# A nanobody against a plasmid stabilization system protein

The starting design was a nanobody that sat with all three CDR loops against the strands of a plasmid stabilization system protein, reaching out to a neighboring helix.

Target sequence: MIKYQIVADPRVANDLKEARDFLTSRRKGYGSKFLKEYKALLKTLQSNPEFQLRYKNIHCLPLKTFRYMVHFTVDIPNKTVHIYAVLSTHQNPNKHWL

Starting nanobody: QVQLAETGGGLVQPGGARTLSCAASESTAIILYMGWYRQAPGKPRELVAEISMYGYTKYGDSLKGRFTISRDNAANTVNLQMNNLAPEDTALYYCNAAVVEDFKRKDYWGQGTQVTVSS

Backbone model:
């Protein structure tokens, strides 16, 4: 089984801390559930070569429960997924921004 | 490569208001967020405001409430509305964009626009 390496930008640690702290302030246990969902998404990205081949132009995926988007790219030759940001989608995005 | 153009700086009286604008050049890079930093003489550069690609905003600890960051979909710009300006707001204001480029997150900066609040 081919596993992709995960490399996260240093700013992602801040994104995760801010999301965890905010969600914990909203409800007990939400911060830890958020981190579990993030980690589960990373495992999917790391171990699903069919996803990587089928959806090569996908650069973001939502978490299951929480309104957060994980932004990444896939470097197929080096078998590496680069995580750039974990951003709240609670405020509607400006599509021209993209 | 993203180029940032700031406008809206100048002289303003205490208690006054000013809007700064930052236009991002068209690019294939994904812009994760844009924001404003400022630097007064002899002081470190500090965050003023930032807005993510989804519209989530953050403000410097002491600035929330007087300053509002927003974006204009039609002009591919971000704006900083500054109200109730005081002499301590005098600084060079820099636009910043964080983008994804070459499998890395990179920051781009404008040249800065001066805001001077006369006493």
């Amino acid at each position: 089984m081919i596993k992709y390496q995960i490399v996260a930008d240093p700013r992602v640690a801040n994104d995760l801390k801010e999301a965890r702290d905010f969600l914990t302030s909203r409800r007990k246990g939400y911060g830890s559930k958020f981190l579990k969902e993030y980690k589960a998404l990373l495992k999917t990205l790391q171990s699903n070569p069919e996803f990587q081949l089928r959806y090569k132009n996908i650069h973001c995926l939502p978490l299951k429960t929480f309104r957060y988007m994980v932004h990444f790219t896939v470097d197929i030759p080096n078998k590496t997924v680069h995580i750039y940001a974990v951003l709240s989608t609670h405020q509607n995005p400006n599509k021209h921004w993209l | 490569q993203v180029q940032l153009a700031e406008t809206g700086g100048g002289l303003v009286q205490p208690g006054g208001a000013r809007t700064l604008s930052c236009a991002a050049s068209e690019s294939t890079a994904i812009i994760l967020y844009m924001g404003w930093y400022r630097q007064a003489p002899g002081k470190p550069r500090e965050l003023v405001a930032e807005i993510s690609m989804y519209g989530y905003t953050k403000y410097g600890d002491s600035l929330k409430g007087r300053f509002t960051i927003s974006r204009d979909n039609a002009a591919n710009t971000v704006n900083l509305q500054m109200n109730n300006l005081a002499p301590e707001d005098t600084a060079l204001y820099y636009c910043n964009a964080a983008v994804v480029e070459d499998f890395k997150r990179k920051d781009y900066w404008g040249q800065g626009t001066q805001v001077t609040v006369s006493s």

Numbering runs sequentially along each chain rather than following an antibody scheme. All structures and effects on binding described here were computed, and none has been tested experimentally.

In CDR1, Leu32 rested on the target's His71 and Ala85. In CDR2, Met53 lay against target His71 and Leu87, while Tyr54 covered target Met69, His71, Leu87 and Thr89 and hydrogen-bonded to the histidine. Binder Tyr56 leaned on target Ser88, and binder Lys58 formed a salt bridge with target Glu18.

In CDR3, Val100 touched the target's Tyr84, and Phe103 lay across its Thr73, Asp75 and His82. Binder Arg105 ran along target Asp9 and Arg11, close to the latter's positive charge, and hydrogen-bonded to the backbone of Tyr84.

Each step made replacements in the baseline, meaning the best design up to that point.

## The loops on the target's strands

The binder with I31L and M53G was predicted to underperform the baseline. Binder Ile31 had made no steady contact, whereas Met53 had covered target His71 and Leu87. Glycine removes that cover and loosens the backbone, which may explain why no reliable pose emerged, although the two replacements were not separated.

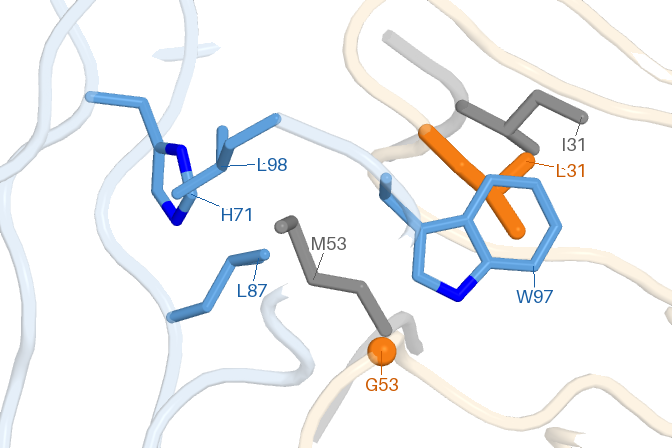
M53G and I31L near target His71, Leu87 and Trp97, with old side chains in gray, new ones in orange and target residues in blue. Each close-up shows one of several predicted models, with close polar atoms joined by dashes; the description keeps to bonds found in a majority of the models.

With V100L in place in CDR3, predicted binding fell. The valine had rested on target Tyr84, and the leucine variant could not be placed confidently. Both side chains are hydrophobic, so shape may have mattered, but the contacts did not explain the loss.

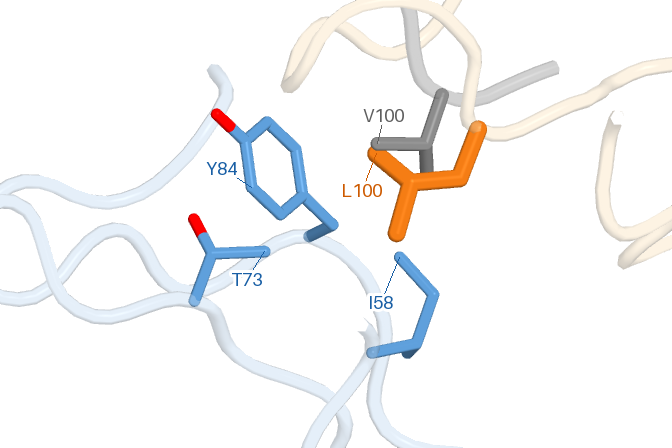
V100L beside target Ile58, Thr73 and Tyr84.

Y54S was likely a large setback. Serine keeps a hydroxyl but has neither the ring that covered target Met69, Leu87 and Thr89 nor the tyrosine's reach toward His71. The model found no convincing pose, suggesting that this CDR2 tyrosine anchored the interface.

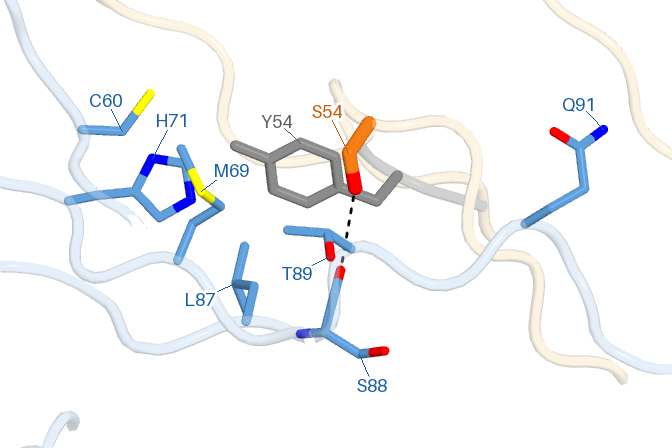
Y54S among target Met69, His71, Leu87 and Thr89.

Y56S, checked in the model, looked like a wash. The tyrosine had lain against target Ser88, and the serine instead hydrogen-bonded to the backbone of Ser88 and His90. The pose shifted, bringing binder Ile30 and Val100 onto target Ile58, while binder Phe103 gained target Asn57 and left Asp75. These exchanges apparently balanced, and the starting design remained the baseline.

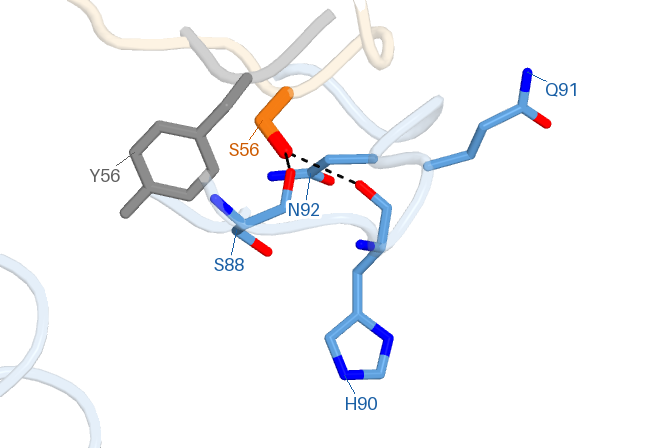
Y56S beside target Ser88, His90, Gln91 and Asn92.

## Around target His71 and Tyr84

Next came L32R with V100L, which sharply lowered the predicted affinity and left the pose uncertain. Binder Leu32 had sat on target His71 and Ala85, and Val100 on Tyr84. Since V100L alone had cost less, the arginine probably added to the damage, perhaps by putting a charge where the leucine had made nonpolar contact.

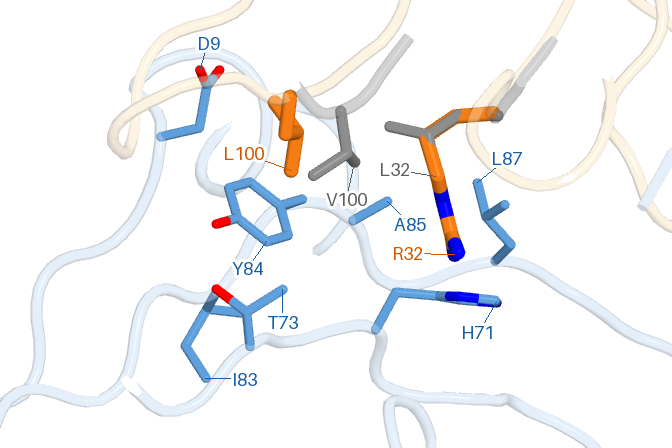
L32R and V100L, laid onto the earlier design's pose, near target His71, Thr73, Tyr84 and Ala85.

The computed verdict on M53F with F103V was detrimental. A rigid ring replaced the flexible methionine on target His71 and Leu87, and a short branch replaced the ring spanning target Thr73, Asp75 and His82. No dependable pose remained to show which change was responsible.

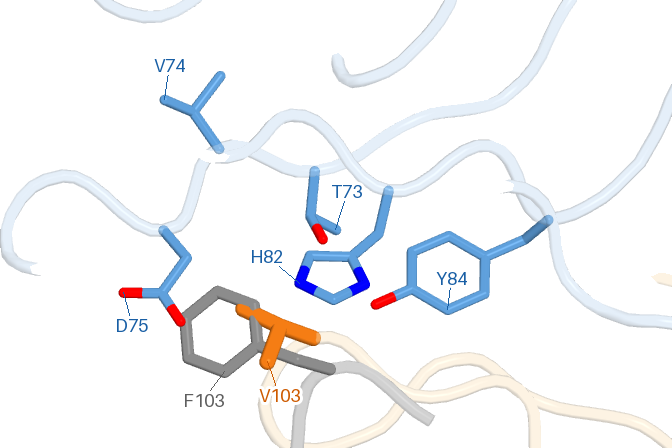
F103V facing target Thr73, Asp75 and His82.

The binder with I51V and Y54S was expected to fall far short of the baseline. Binder Ile51 had no steady target contact, and trimming it did not restore a credible pose. Losing the tyrosine from target His71 and its neighbors had already been enough for a decline of this size.

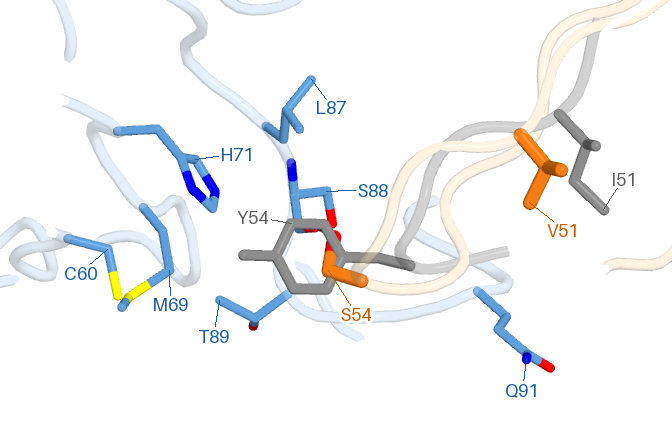
Y54S and I51V with target Met69, His71, Leu87 and Thr89.

With F103M and K104V in CDR3, predicted binding stayed level. The methionine kept only Asp75 of the phenylalanine's target partners, but its backbone gained a hydrogen bond to target Tyr84. Binder residue 104 merely grazed Tyr84 as either lysine or valine. The pose shifted and binder Leu32 left target His71, so this looked like an even trade, and it was not kept.

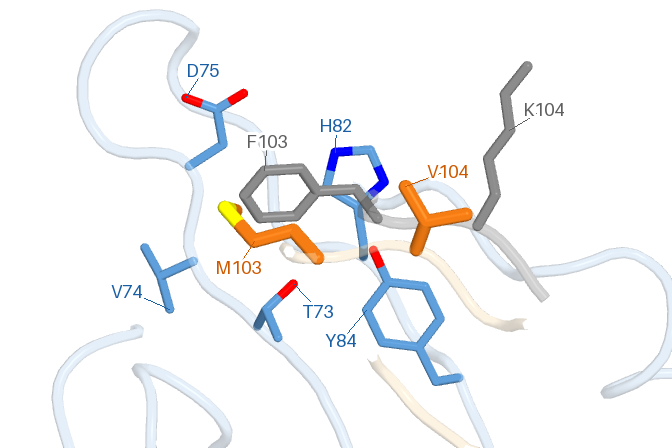
F103M and K104V near target Thr73, Asp75, His82 and Tyr84.

## CDR1 and CDR2 around target Leu87

L32Y with Y33H was likely neither a gain nor a loss. Binder Tyr32 kept the contact with target Ala85 and exchanged His71 for Tyr84. His33 only brushed target Arg11 and Leu87, much as Tyr33 had brushed Arg11, and binder Arg105 lost its bond to the Tyr84 backbone. Position 32 evidently had room for a ring, but the baseline stood.

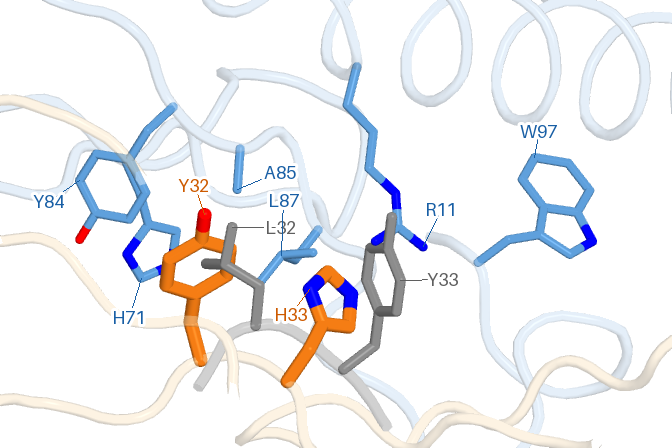
L32Y and Y33H near target Arg11, His71, Tyr84, Ala85 and Leu87.

In the model, L32S with Y56H looked like a severe downgrade, with no trustworthy pose. Serine withdrew the nonpolar surface from target His71 and Ala85, while histidine changed the ring on target Ser88. Because binder position 56 had tolerated serine, I would suspect position 32, though neither replacement was tested alone.

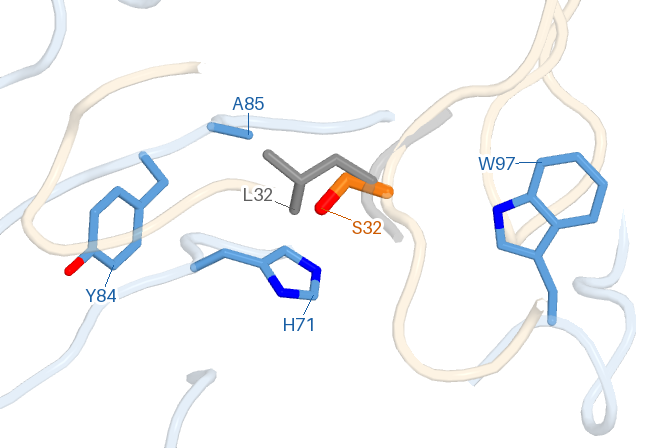
L32S, laid onto the earlier design's pose, near target His71, Tyr84 and Ala85.

For S52I with Y54F, the computed affinity was much lower than the baseline's. Binder Ser52 had only skimmed target Leu87 and Ser88, where isoleucine might crowd the loop. Phenylalanine kept the ring at 54 but lacked the hydroxyl that could bond to target His71. Either might account for the unresolved pose.

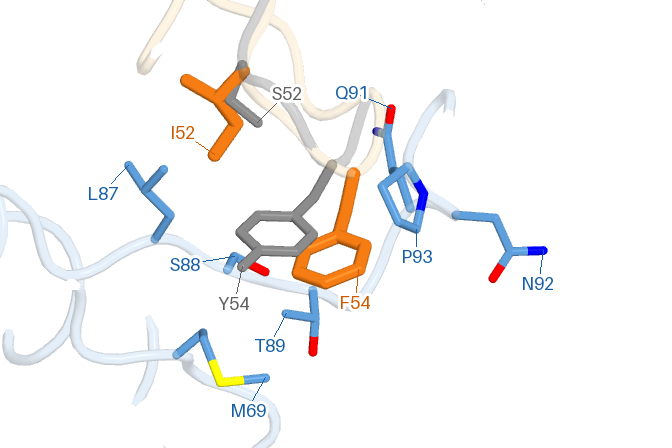
Y54F and S52I, laid onto the earlier design's pose, near target Met69, Leu87, Ser88 and Thr89.

## CDR3 along target Thr73, Tyr84 and Asp9

I51L with V100F was judged beneficial in the prediction and became the baseline. Binder residue 51 still made no steady contact, but Phe100 reached target Thr73 as well as Tyr84. Binder Arg105 gained a salt bridge with target Asp15 and a backbone hydrogen bond to Asp9, and its charge moved away from Arg11. Meanwhile binder Leu32 lost target His71, and Phe103 lost Asp75. A flat ring plausibly suited this strand surface better than valine or leucine, although I51L may have contributed indirectly.

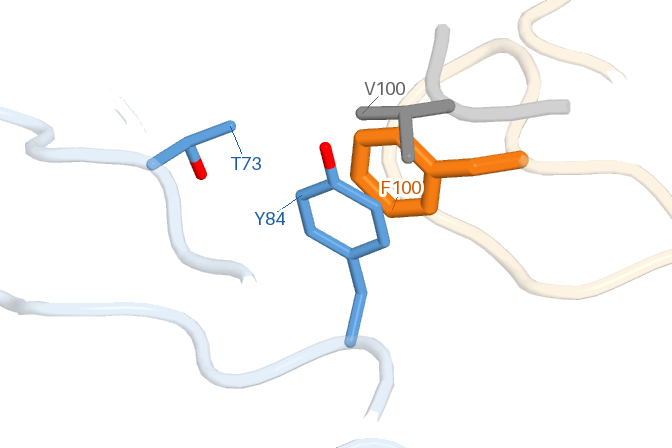
V100F against target Thr73 and Tyr84.

The binder with R105K was predicted to bind far more weakly than this new baseline. The arginine had tied together target Asp9, Arg11, Asp15 and the Tyr84 backbone, and the lysine variant had no secure pose. Charge alone was apparently insufficient, probably because lysine cannot reproduce the guanidinium group's reach and spread of hydrogen bonds.

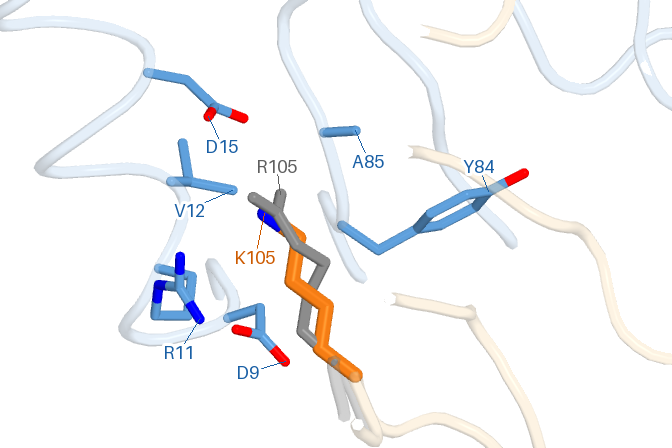
R105K among target Asp9, Arg11, Asp15 and Tyr84.

With F100Y in place, predicted binding rose, and the replacement was carried forward. The ring stayed on target Thr73 and Tyr84 and now also hydrogen-bonded to Thr73, while binder Tyr54 picked up target Ser88. The added hydroxyl was the only chemical change, and it seems to have found a polar partner without sacrificing packing.

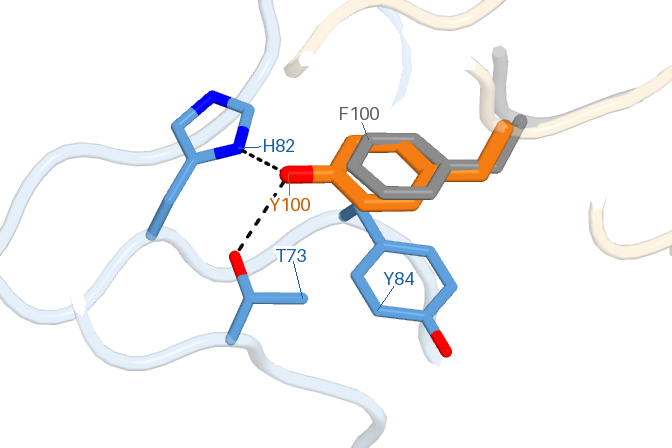
F100Y beside target Thr73, His82 and Tyr84.

F103Q was likely a wash and was not adopted. In this baseline, binder Phe103 only grazed target Asp9 and Thr73, and the glutamine made no steady contact, so there was presumably little to lose.

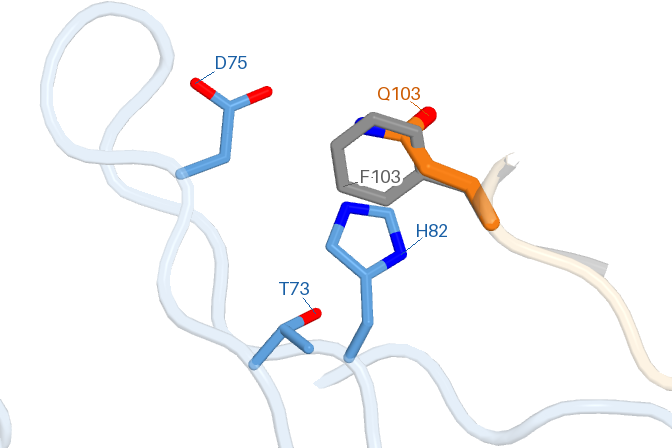
F103Q near target Thr73, Asp75 and His82.

## The loop tips and the base of CDR3

Y54W with F103H looked like a major downgrade in the model, which gave no clear pose. Binder Phe103 had been making little contact and had tolerated glutamine, so suspicion fell on the tryptophan, though it was not isolated. Its larger ring may have been unable to match the tyrosine's fit against target Met69 and Leu87 through Thr89, or its bond to His71.

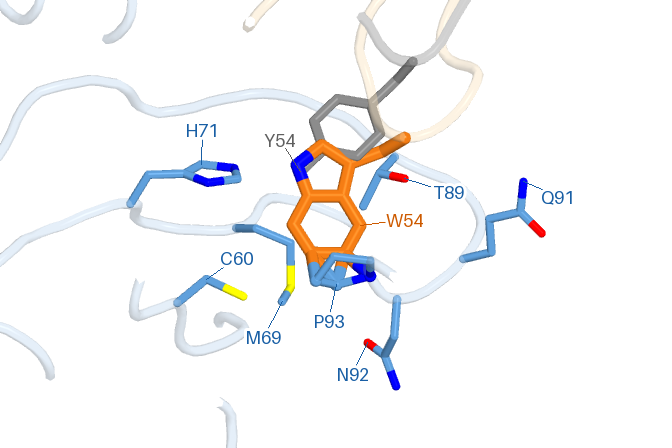
Y54W near target Met69, His71, Thr89 and Gln91.

L32V with A98D raised the predicted affinity, and both were kept. Binder Ala98 had made no steady contact, whereas Asp98 lay against target Arg11 and formed a salt bridge with it. Val32 kept target Tyr84 and exchanged Ala85 for Leu87. Binder Ile30 also reached target Tyr84, and Phe103 returned to Asp75 and His82. The charge pairing was an attractive explanation, but the CDR1 repacking could share the credit.

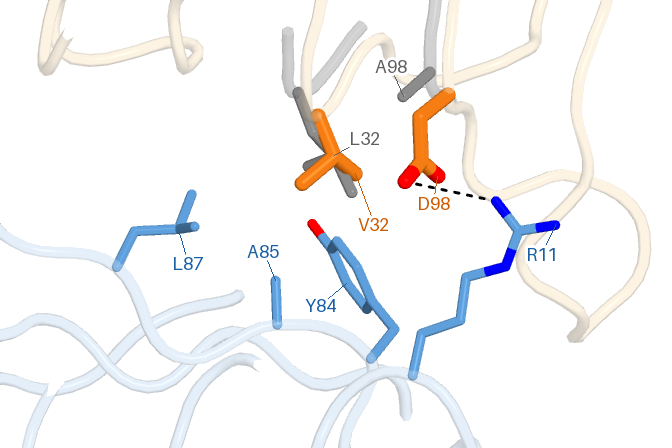
L32V and A98D with target Arg11, Tyr84, Ala85 and Leu87.

## The resulting interface

The best design overall carried L32V, I51L, A98D and V100Y. It was predicted to bind far better than the start, with a confidently modeled interface.

Final nanobody: QVQLAETGGGLVQPGGARTLSCAASESTAIIVYMGWYRQAPGKPRELVAELSMYGYTKYGDSLKGRFTISRDNAANTVNLQMNNLAPEDTALYYCNADVYEDFKRKDYWGQGTQVTVSS

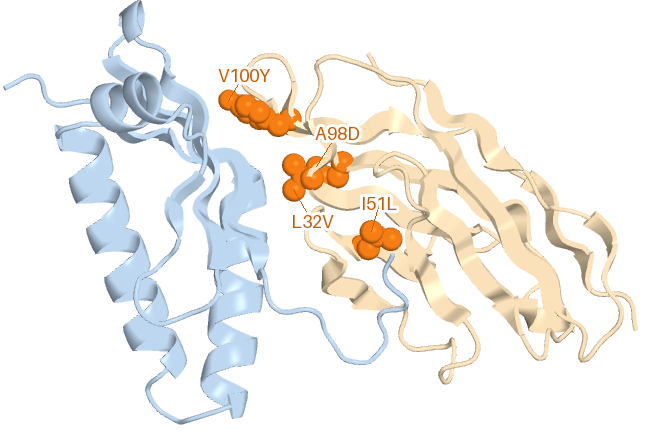
The final complex, with the target in pale blue, the binder in pale orange and side chains that differ from the start as orange spheres.

The predictions favored two binder tyrosines on the target's strands: Tyr54 over Met69, His71 and Leu87, and Tyr100 over Thr73 and Tyr84, each combining a broad ring with a hydrogen bond. Nonpolar side chains at binder positions 32 and 53 filled in around target Leu87.

On the helix side, the models favored arginine at binder position 105, linking target Asp9, Asp15 and the Tyr84 backbone. In the final complex its charge again lay near target Arg11, which was paired with binder Asp98 and Asp107. Binder Lys58 kept its salt bridge to target Glu18.

Binder positions 56 and 103 tolerated some replacements without predicted gain. The predictions argued most directly against serine at 54, lysine at 105 and leucine at 100. Less certainly, because these came paired with other changes, they disfavored phenylalanine or tryptophan at 54, glycine or phenylalanine at 53, and arginine or serine at 32.